A phenylalanine on an alanine-rich helix was the landmark of this site on a bacterial peroxiredoxin. An acidic loop followed that helix, and a second helix carrying aspartates lay nearby. The binder was a nanobody, and numbering runs sequentially along each chain, without an antibody scheme.

Target sequence: MANKLFMMLQNTTPSNPHALGAPFFQAAAAATMDYEVEVVLTADAGLLMKKGVAENLRVKEGSPKSVYDFIKDAYDAGVVFKVCTPALELNNFTKDDLIEECSGVVGGAYVVEMVMDDDVKTLSY

Starting nanobody: EVQLVESGGGLVQPGGSLRLSCTASGMISEYYVMGWYRQAPGNQRELAATITSRGRERYADSVKGRFTISRDKNTVYLQMNSLKPEDTAVYYCHLLQLLPSGDFGSYWGQGTQVTVSS

Here is the predicted structure of the unmutated complex.
Amino acid sequence: MANKLFMMLQNTTPSNPHALGAPFFQAAAAATMDYEVEVVLTADAGLLMKKGVAENLRVKEGSPKSVYDFIKDAYDAGVVFKVCTPALELNNFTKDDLIEECSGVVGGAYVVEMVMDDDVKTLSY
Amino acid sequence: EVQLVESGGGLVQPGGSLRLSCTASGMISEYYVMGWYRQAPGNQRELAATITSRGRERYADSVKGRFTISRDKNTVYLQMNSLKPEDTAVYYCHLLQLLPSGDFGSYWGQGTQVTVSS
Repeated sequence: MANKLFMMLQNTTPSNPHALGAPFFQAAAAATMDYEVEVVLTADAGLLMKKGVAENLRVKEGSPKSVYDFIKDAYDAGVVFKVCTPALELNNFTKDDLIEECSGVVGGAYVVEMVMDDDVKTLSY
Repeated sequence: EVQLVESGGGLVQPGGSLRLSCTASGMISEYYVMGWYRQAPGNQRELAATITSRGRERYADSVKGRFTISRDKNTVYLQMNSLKPEDTAVYYCHLLQLLPSGDFGSYWGQGTQVTVSS
């Protein structure tokens, strides 16, 4: 009976472009299927929420769609994006550097609360 | 070939109401999100309201309590009440659907002008 999908992205990073498609596609698909979907990005995955990063990344060189296009599709489907505080600190950027599709910053306690909630299904990348 | 046909824009005084409609035709999948984005001159296009094929609604903070989105089959309606001059924009119907191929189709209407002025 879970109606919410929570995704934690830690290893979905710019240094591994082939891994950058599936998480955003699955989030978008779940949101389109009317599940509540939230994606939290931490560590180097948080760079995907920094202005100027995702639009210059492609899952495959030469692809017509950027990683930002996948993020935009997920956002348009209703996915909520947040980043963890450590991602900002580790990668030396601030809340003001976040793309518009990112709704805010959360701490580690938030992640544990979501993971321990029996009404939430979790998926990590 | 998905087509979106929009109507209902126009000129209205502050405090007035308008109802936009958008009908989707062609191959429409079981799972989709449909709704309205708006763009004022000099601004980026922004979400106003969306509704999923199963009825989950989403609103921009700037329109909550004033706009109501609804759906009847492949037609979505945006009831816009208590209109303000800052609601003046071109309103675009948008459809995002999960295709049988496993990709997404994203489609836009031609836009309809909403002008709120005395």

At the start, the nanobody's CDR3 reached both the target's F25 helix and D76 and A77 on the second helix. CDR1 lay against target T32, M33 and A77, while CDR2 met target D34, Y75 and G78. Each variant was made from the best design so far, the incumbent, and compared with it. All structures and binding changes here were predicted by computation, not observed in experiments.

## Variant 1: L98W

L98W, assessed against the target, gave a large predicted loss in affinity. The CDR3 leucine had only grazed target F25, A29 and T32, and with tryptophan the nanobody could not be placed reliably. Light contact need not mean spare room, and the indole may have been the wrong shape for this space.

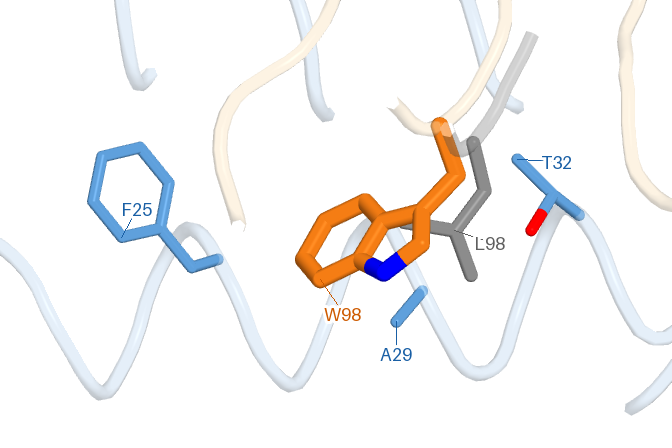
L98W is shown with the old side chain in gray, the new one in orange, and target F25, A29 and T32 in blue. Throughout, dashed lines are the polar contacts of just the one model drawn; a bond that most other predictions lack is treated as absent in the text.

## Variant 2: R54F

Given R54F, the variant was expected to fall short of the incumbent in binding. The CDR2 arginine had rested against target D34, and its replacement left no dependable model of the complex. A flexible, positive side chain probably suited that acidic neighbor better than an aromatic ring did.

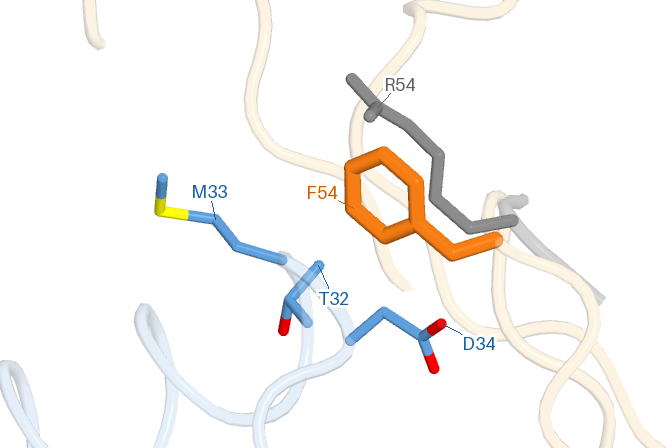
R54F is laid onto the earlier design's pose, beside target T32, M33 and D34.

## Variant 3: G102D+D103S+F104I

G102D+D103S+F104I appeared to improve predicted binding, and all three CDR3 replacements were carried forward. Binder D102 packed against target F25, which glycine had only brushed, while S103 stayed peripheral. Binder I104 kept the phenylalanine's contacts with target F25 and A28, gave up A29 and T32, and reached D73. The loop may have fitted better around the target's ring, but no single replacement could be credited.

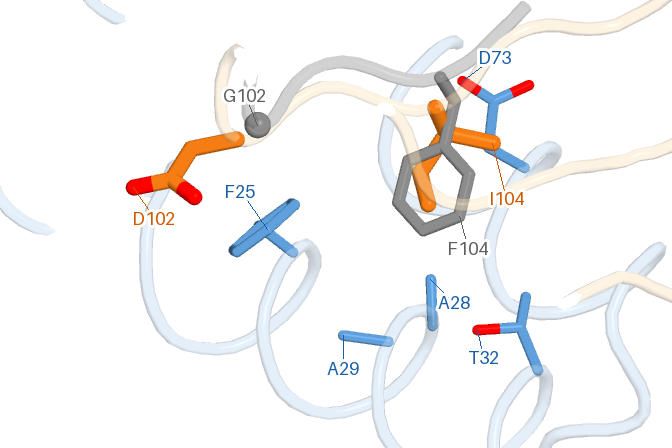
F104I and G102D are shown with target F25, A28, A29, T32 and D73.

## Variant 4: R56Y

R56Y brought a computed loss in affinity. In the incumbent, this CDR2 arginine formed salt bridges with target D34 and E36. Tyrosine found no lasting contact, and binder R58 also came away from target G78. Losing the polar hold on the acidic patch was the likely cost.

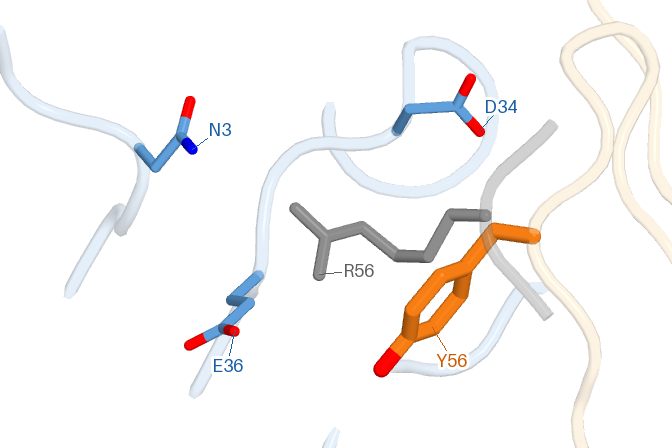
R56Y is shown near target N3, D34 and E36.

## Variant 5: R56H

With R56H, the variant was expected to roughly equal the incumbent in binding, so arginine stayed. Histidine gave up the salt bridges, and binder R58 again left target G78, but H56 made a hydrogen bond to target D34. Set beside the tyrosine result, this suggested that a polar link to that aspartate mattered more than a full positive charge.

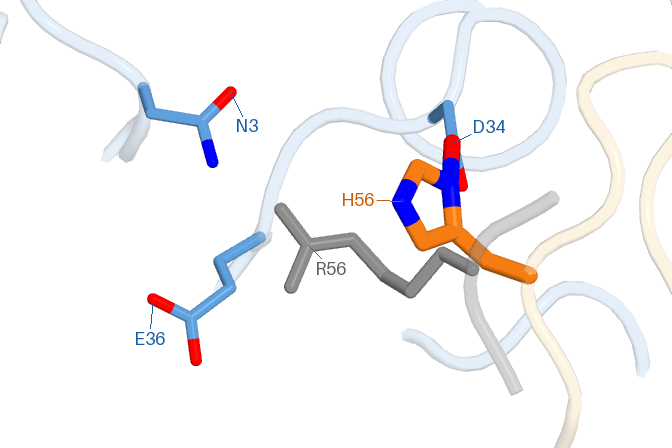
R56H is drawn with target N3, D34 and E36.

## Variant 6: Y32N

Y32N appeared to strengthen modelled binding and joined the incumbent. Both the old and new CDR1 residues made only glancing contact with target T32. Elsewhere, packing was lost between binder V33 and target T32, and between binder L98 and target M33. These contacts did not explain the gain.

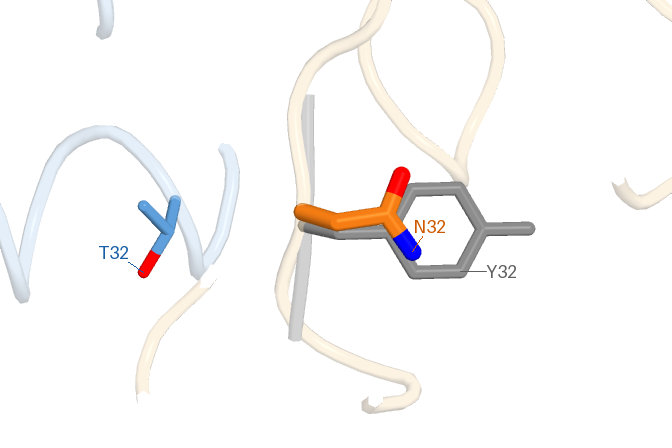
The binder's Y32N is shown beside target T32.

## Variant 7: L96V

L96V yielded a predicted gain in affinity and was kept. The shorter CDR3 side chain let go of target D73 but still lay against D76 and A77, and binder L98 regained its packing with target M33. Trimming one residue may have let another part of the loop settle more closely.

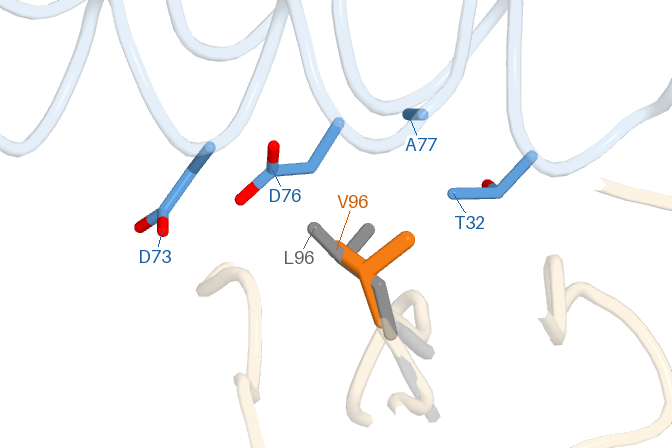
L96V is shown among target T32, D73, D76 and A77.

## Variant 8: R56K+Q97Y+L98F

Given R56K+Q97Y+L98F, binding was expected to fall far below the incumbent's. Binder R56 had formed a salt bridge with target D34 and hydrogen bonds to the backbone of D34 and Y35. In CDR3, Q97 had skimmed target T32, while L98 packed against F25, A29 and M33. No trustworthy pose emerged for the variant. Losing arginine's hydrogen-bonding head or crowding the helix with rings could each have contributed.

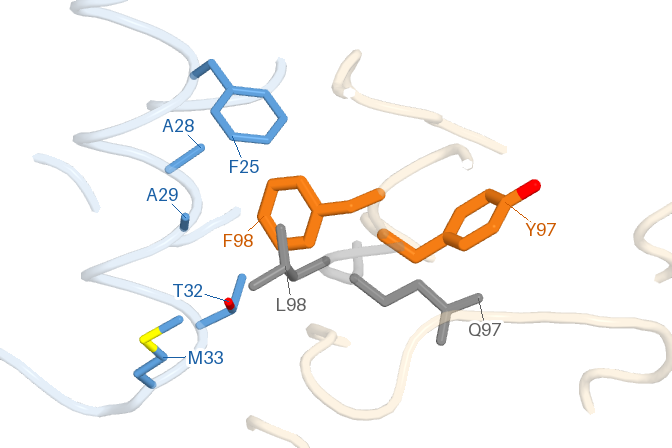
L98F and Q97Y are shown with target F25, A28, A29, T32 and M33.

## Variant 9: S106P

S106P appeared to impair predicted binding severely. The CDR3 serine had lightly touched target D73 and D76, and proline was similarly marginal beside K65 and D73. However, binder I104 lost its packing against target A28. Proline restricts the backbone and removes an amide hydrogen, so it may have distorted the loop that presented the isoleucine.

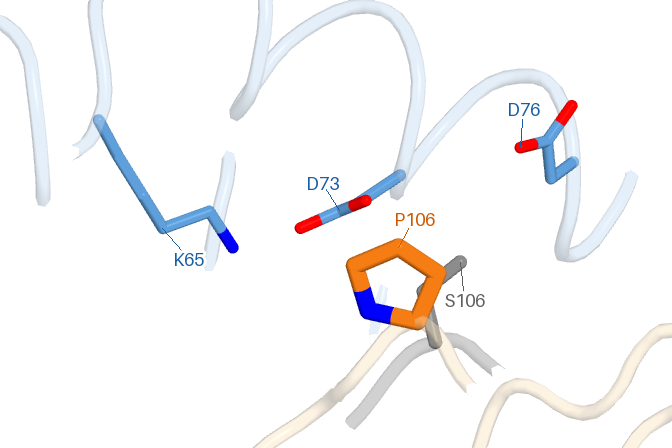
S106P is drawn near target K65, D73 and D76.

## Variant 10: N32T+R54Y+L98I

N32T+R54Y+L98I produced a large computed loss in affinity. In the current incumbent, binder N32 made a backbone-to-backbone hydrogen bond with target T32, binder R54 leaned on target D34, and binder L98 covered target F25, A29 and M33. The variant could not be positioned with confidence, and with all three CDRs altered, the loss could not be traced to any one replacement.

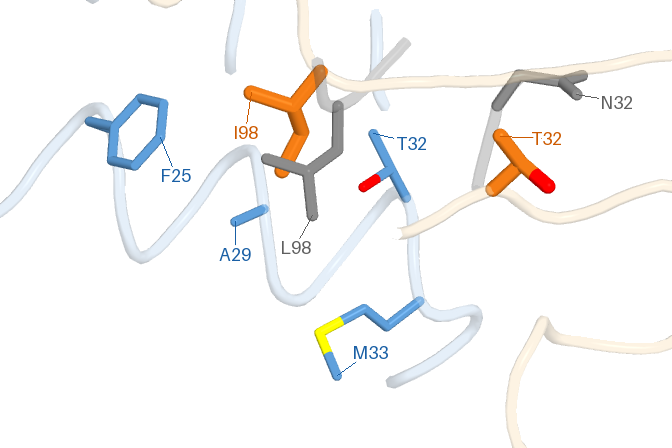
The binder's L98I and N32T are shown with target F25, A29, T32 and M33.

## Variant 11: S103K

With S103K, the variant was expected to bind about as well as the incumbent, and serine was retained. Either residue merely brushed target F25. This CDR3 position apparently lay far enough toward the edge to accept extra length and a positive charge.

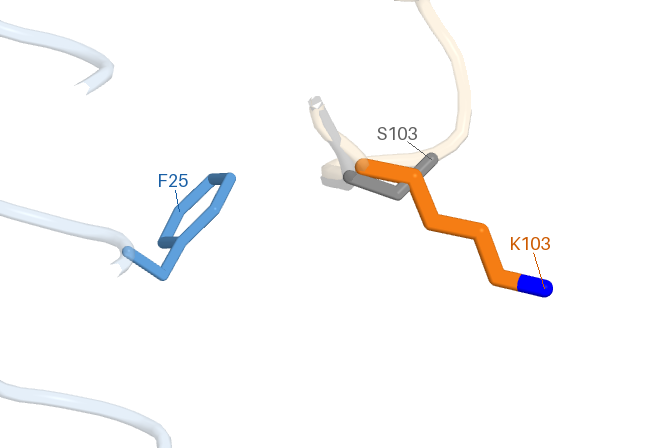
S103K is shown beside target F25.

## Variant 12: Y31F+L98K+D102Y

Y31F+L98K+D102Y appeared to weaken modelled binding greatly. In CDR1, F31 kept the tyrosine's contact with target M33 but lost T32. Binder K98 retained target A29 but left F25 and M33, while binder Y102 still met F25. The backbone bond from binder N32 to target T32 also disappeared. Placing lysine's charge on a nonpolar patch was a plausible cause, though it was not tested alone.

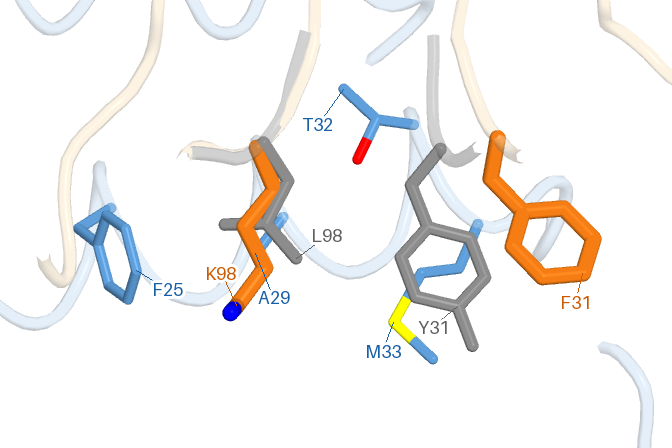
L98K and Y31F are drawn with target F25, A29, T32 and M33.

## Variant 13: L98V

L98V, assessed against the target, showed a large predicted drop in affinity. Valine still packed against target F25 and A29 but met T32 in place of M33. Binder V33 gained contact with target T32, while binder N32 lost its backbone bond there. Hydrophobicity alone seemed insufficient: leucine's particular reach and shape probably spanned the patch while keeping CDR1 seated.

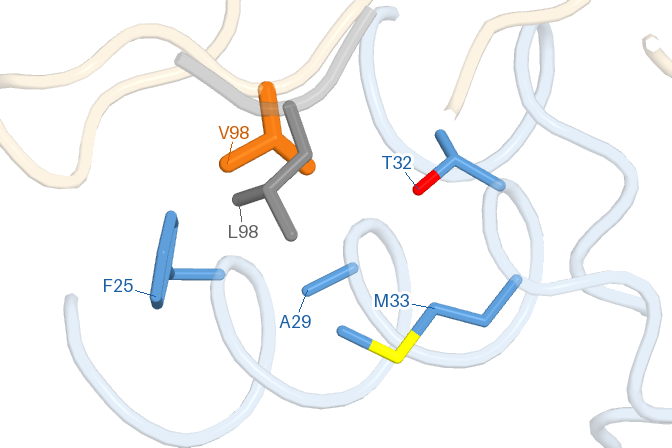
L98V is shown against target F25, A29, T32 and M33.

## Variant 14: N32I

Given N32I, the variant was expected to bind less well than the incumbent. The backbone hydrogen bond to target T32 gave way to a faint contact, and binder R58 lost its bond to the backbone of target D76. A side chain can influence bonds it does not make, and asparagine may have allowed a CDR1 conformation that bulkier or beta-branched residues disfavored.

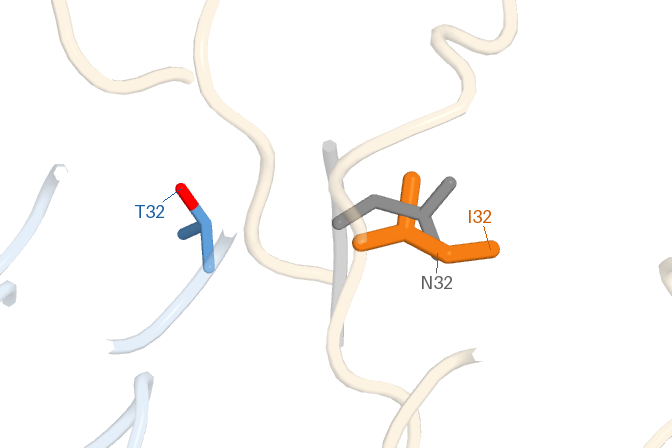
The binder's N32I is drawn beside target T32.

## Variant 15: Y31E+D102H+S103Q

Y31E+D102H+S103Q appeared to impair computed binding sharply. Binder Y31 had covered target T32 and M33, while binder D102 packed against target F25 and S103 grazed it. The variant had no reliable bound arrangement. Exchanging an aromatic ring for a carboxylate near the acidic loop may have hurt, but the effects of the replacements could not be separated.

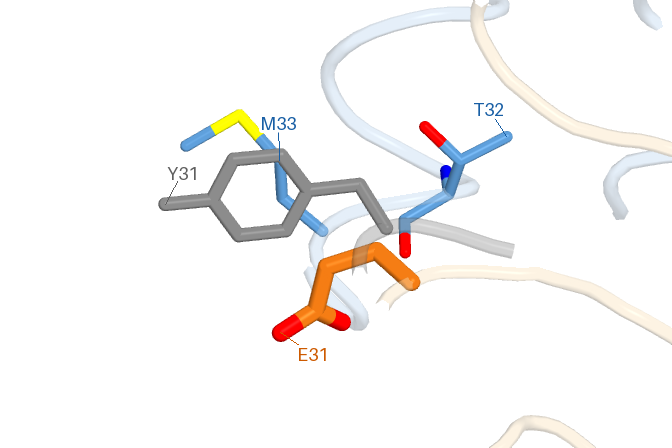
Y31E is shown with target T32 and M33.

## Variant 16: R58K

R58K led to a predicted loss in affinity. The CDR2 arginine had hydrogen-bonded to the backbone of target Y75 and D76 and rested on G78. Lysine bonded only to the G78 backbone, and a salt bridge gained between binder R56 and target E36 did not compensate. Because charge was conserved, the likely difference was arginine's broad guanidinium group, which can bridge neighboring carbonyls at a helix end.

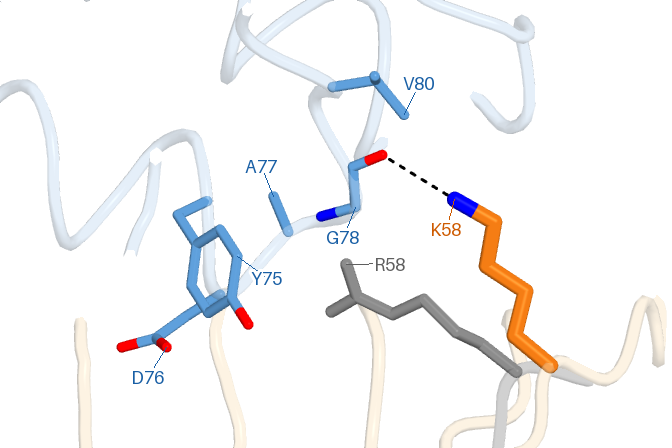
R58K is shown with target Y75, D76, A77, G78 and V80.

## The resulting design

The best design overall was variant 7, carrying Y32N+L96V+G102D+D103S+F104I. It was predicted to bind far better than the starting nanobody, and its interface was modelled with confidence.

Final nanobody: EVQLVESGGGLVQPGGSLRLSCTASGMISEYNVMGWYRQAPGNQRELAATITSRGRERYADSVKGRFTISRDKNTVYLQMNSLKPEDTAVYYCHLVQLLPSDSIGSYWGQGTQVTVSS

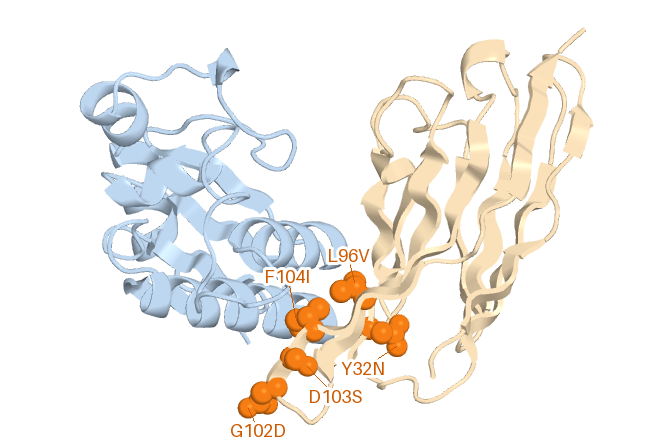
The whole final complex is shown with the target in pale blue, the binder in pale orange, and side chains that differ from the start as orange spheres.

## What this target wanted

The predictions favored closely fitted aliphatic side chains in CDR3: leucine at binder position 98 across target F25, A29 and M33, and the smaller valine at 96 against target D76 and A77. Binder I104 and D102 also packed against F25, although they were favored only as a set with S103. In CDR1, the preferred design had asparagine at 32 and kept tyrosine at 31 over target T32 and M33.

Around this core, the predictions favored well-placed hydrogen-bond donors. These were arginine at binder position 54 beside target D34, arginine or histidine at 56 bonding to that aspartate, and arginine at 58 for the backbone of target Y75 and D76. Binder Y37 and T52 bonded to target D76 and D34 respectively, and binder V33 and H94 packed against the second helix, but none of these was varied.

The changes to avoid, by the same predictions, were a larger or smaller side chain at binder position 98, proline at 106, isoleucine at 32, phenylalanine at 54, tyrosine at 56 and lysine at 58. Even replacements that preserved charge or hydrophobic character lowered predicted affinity where shape appeared to matter.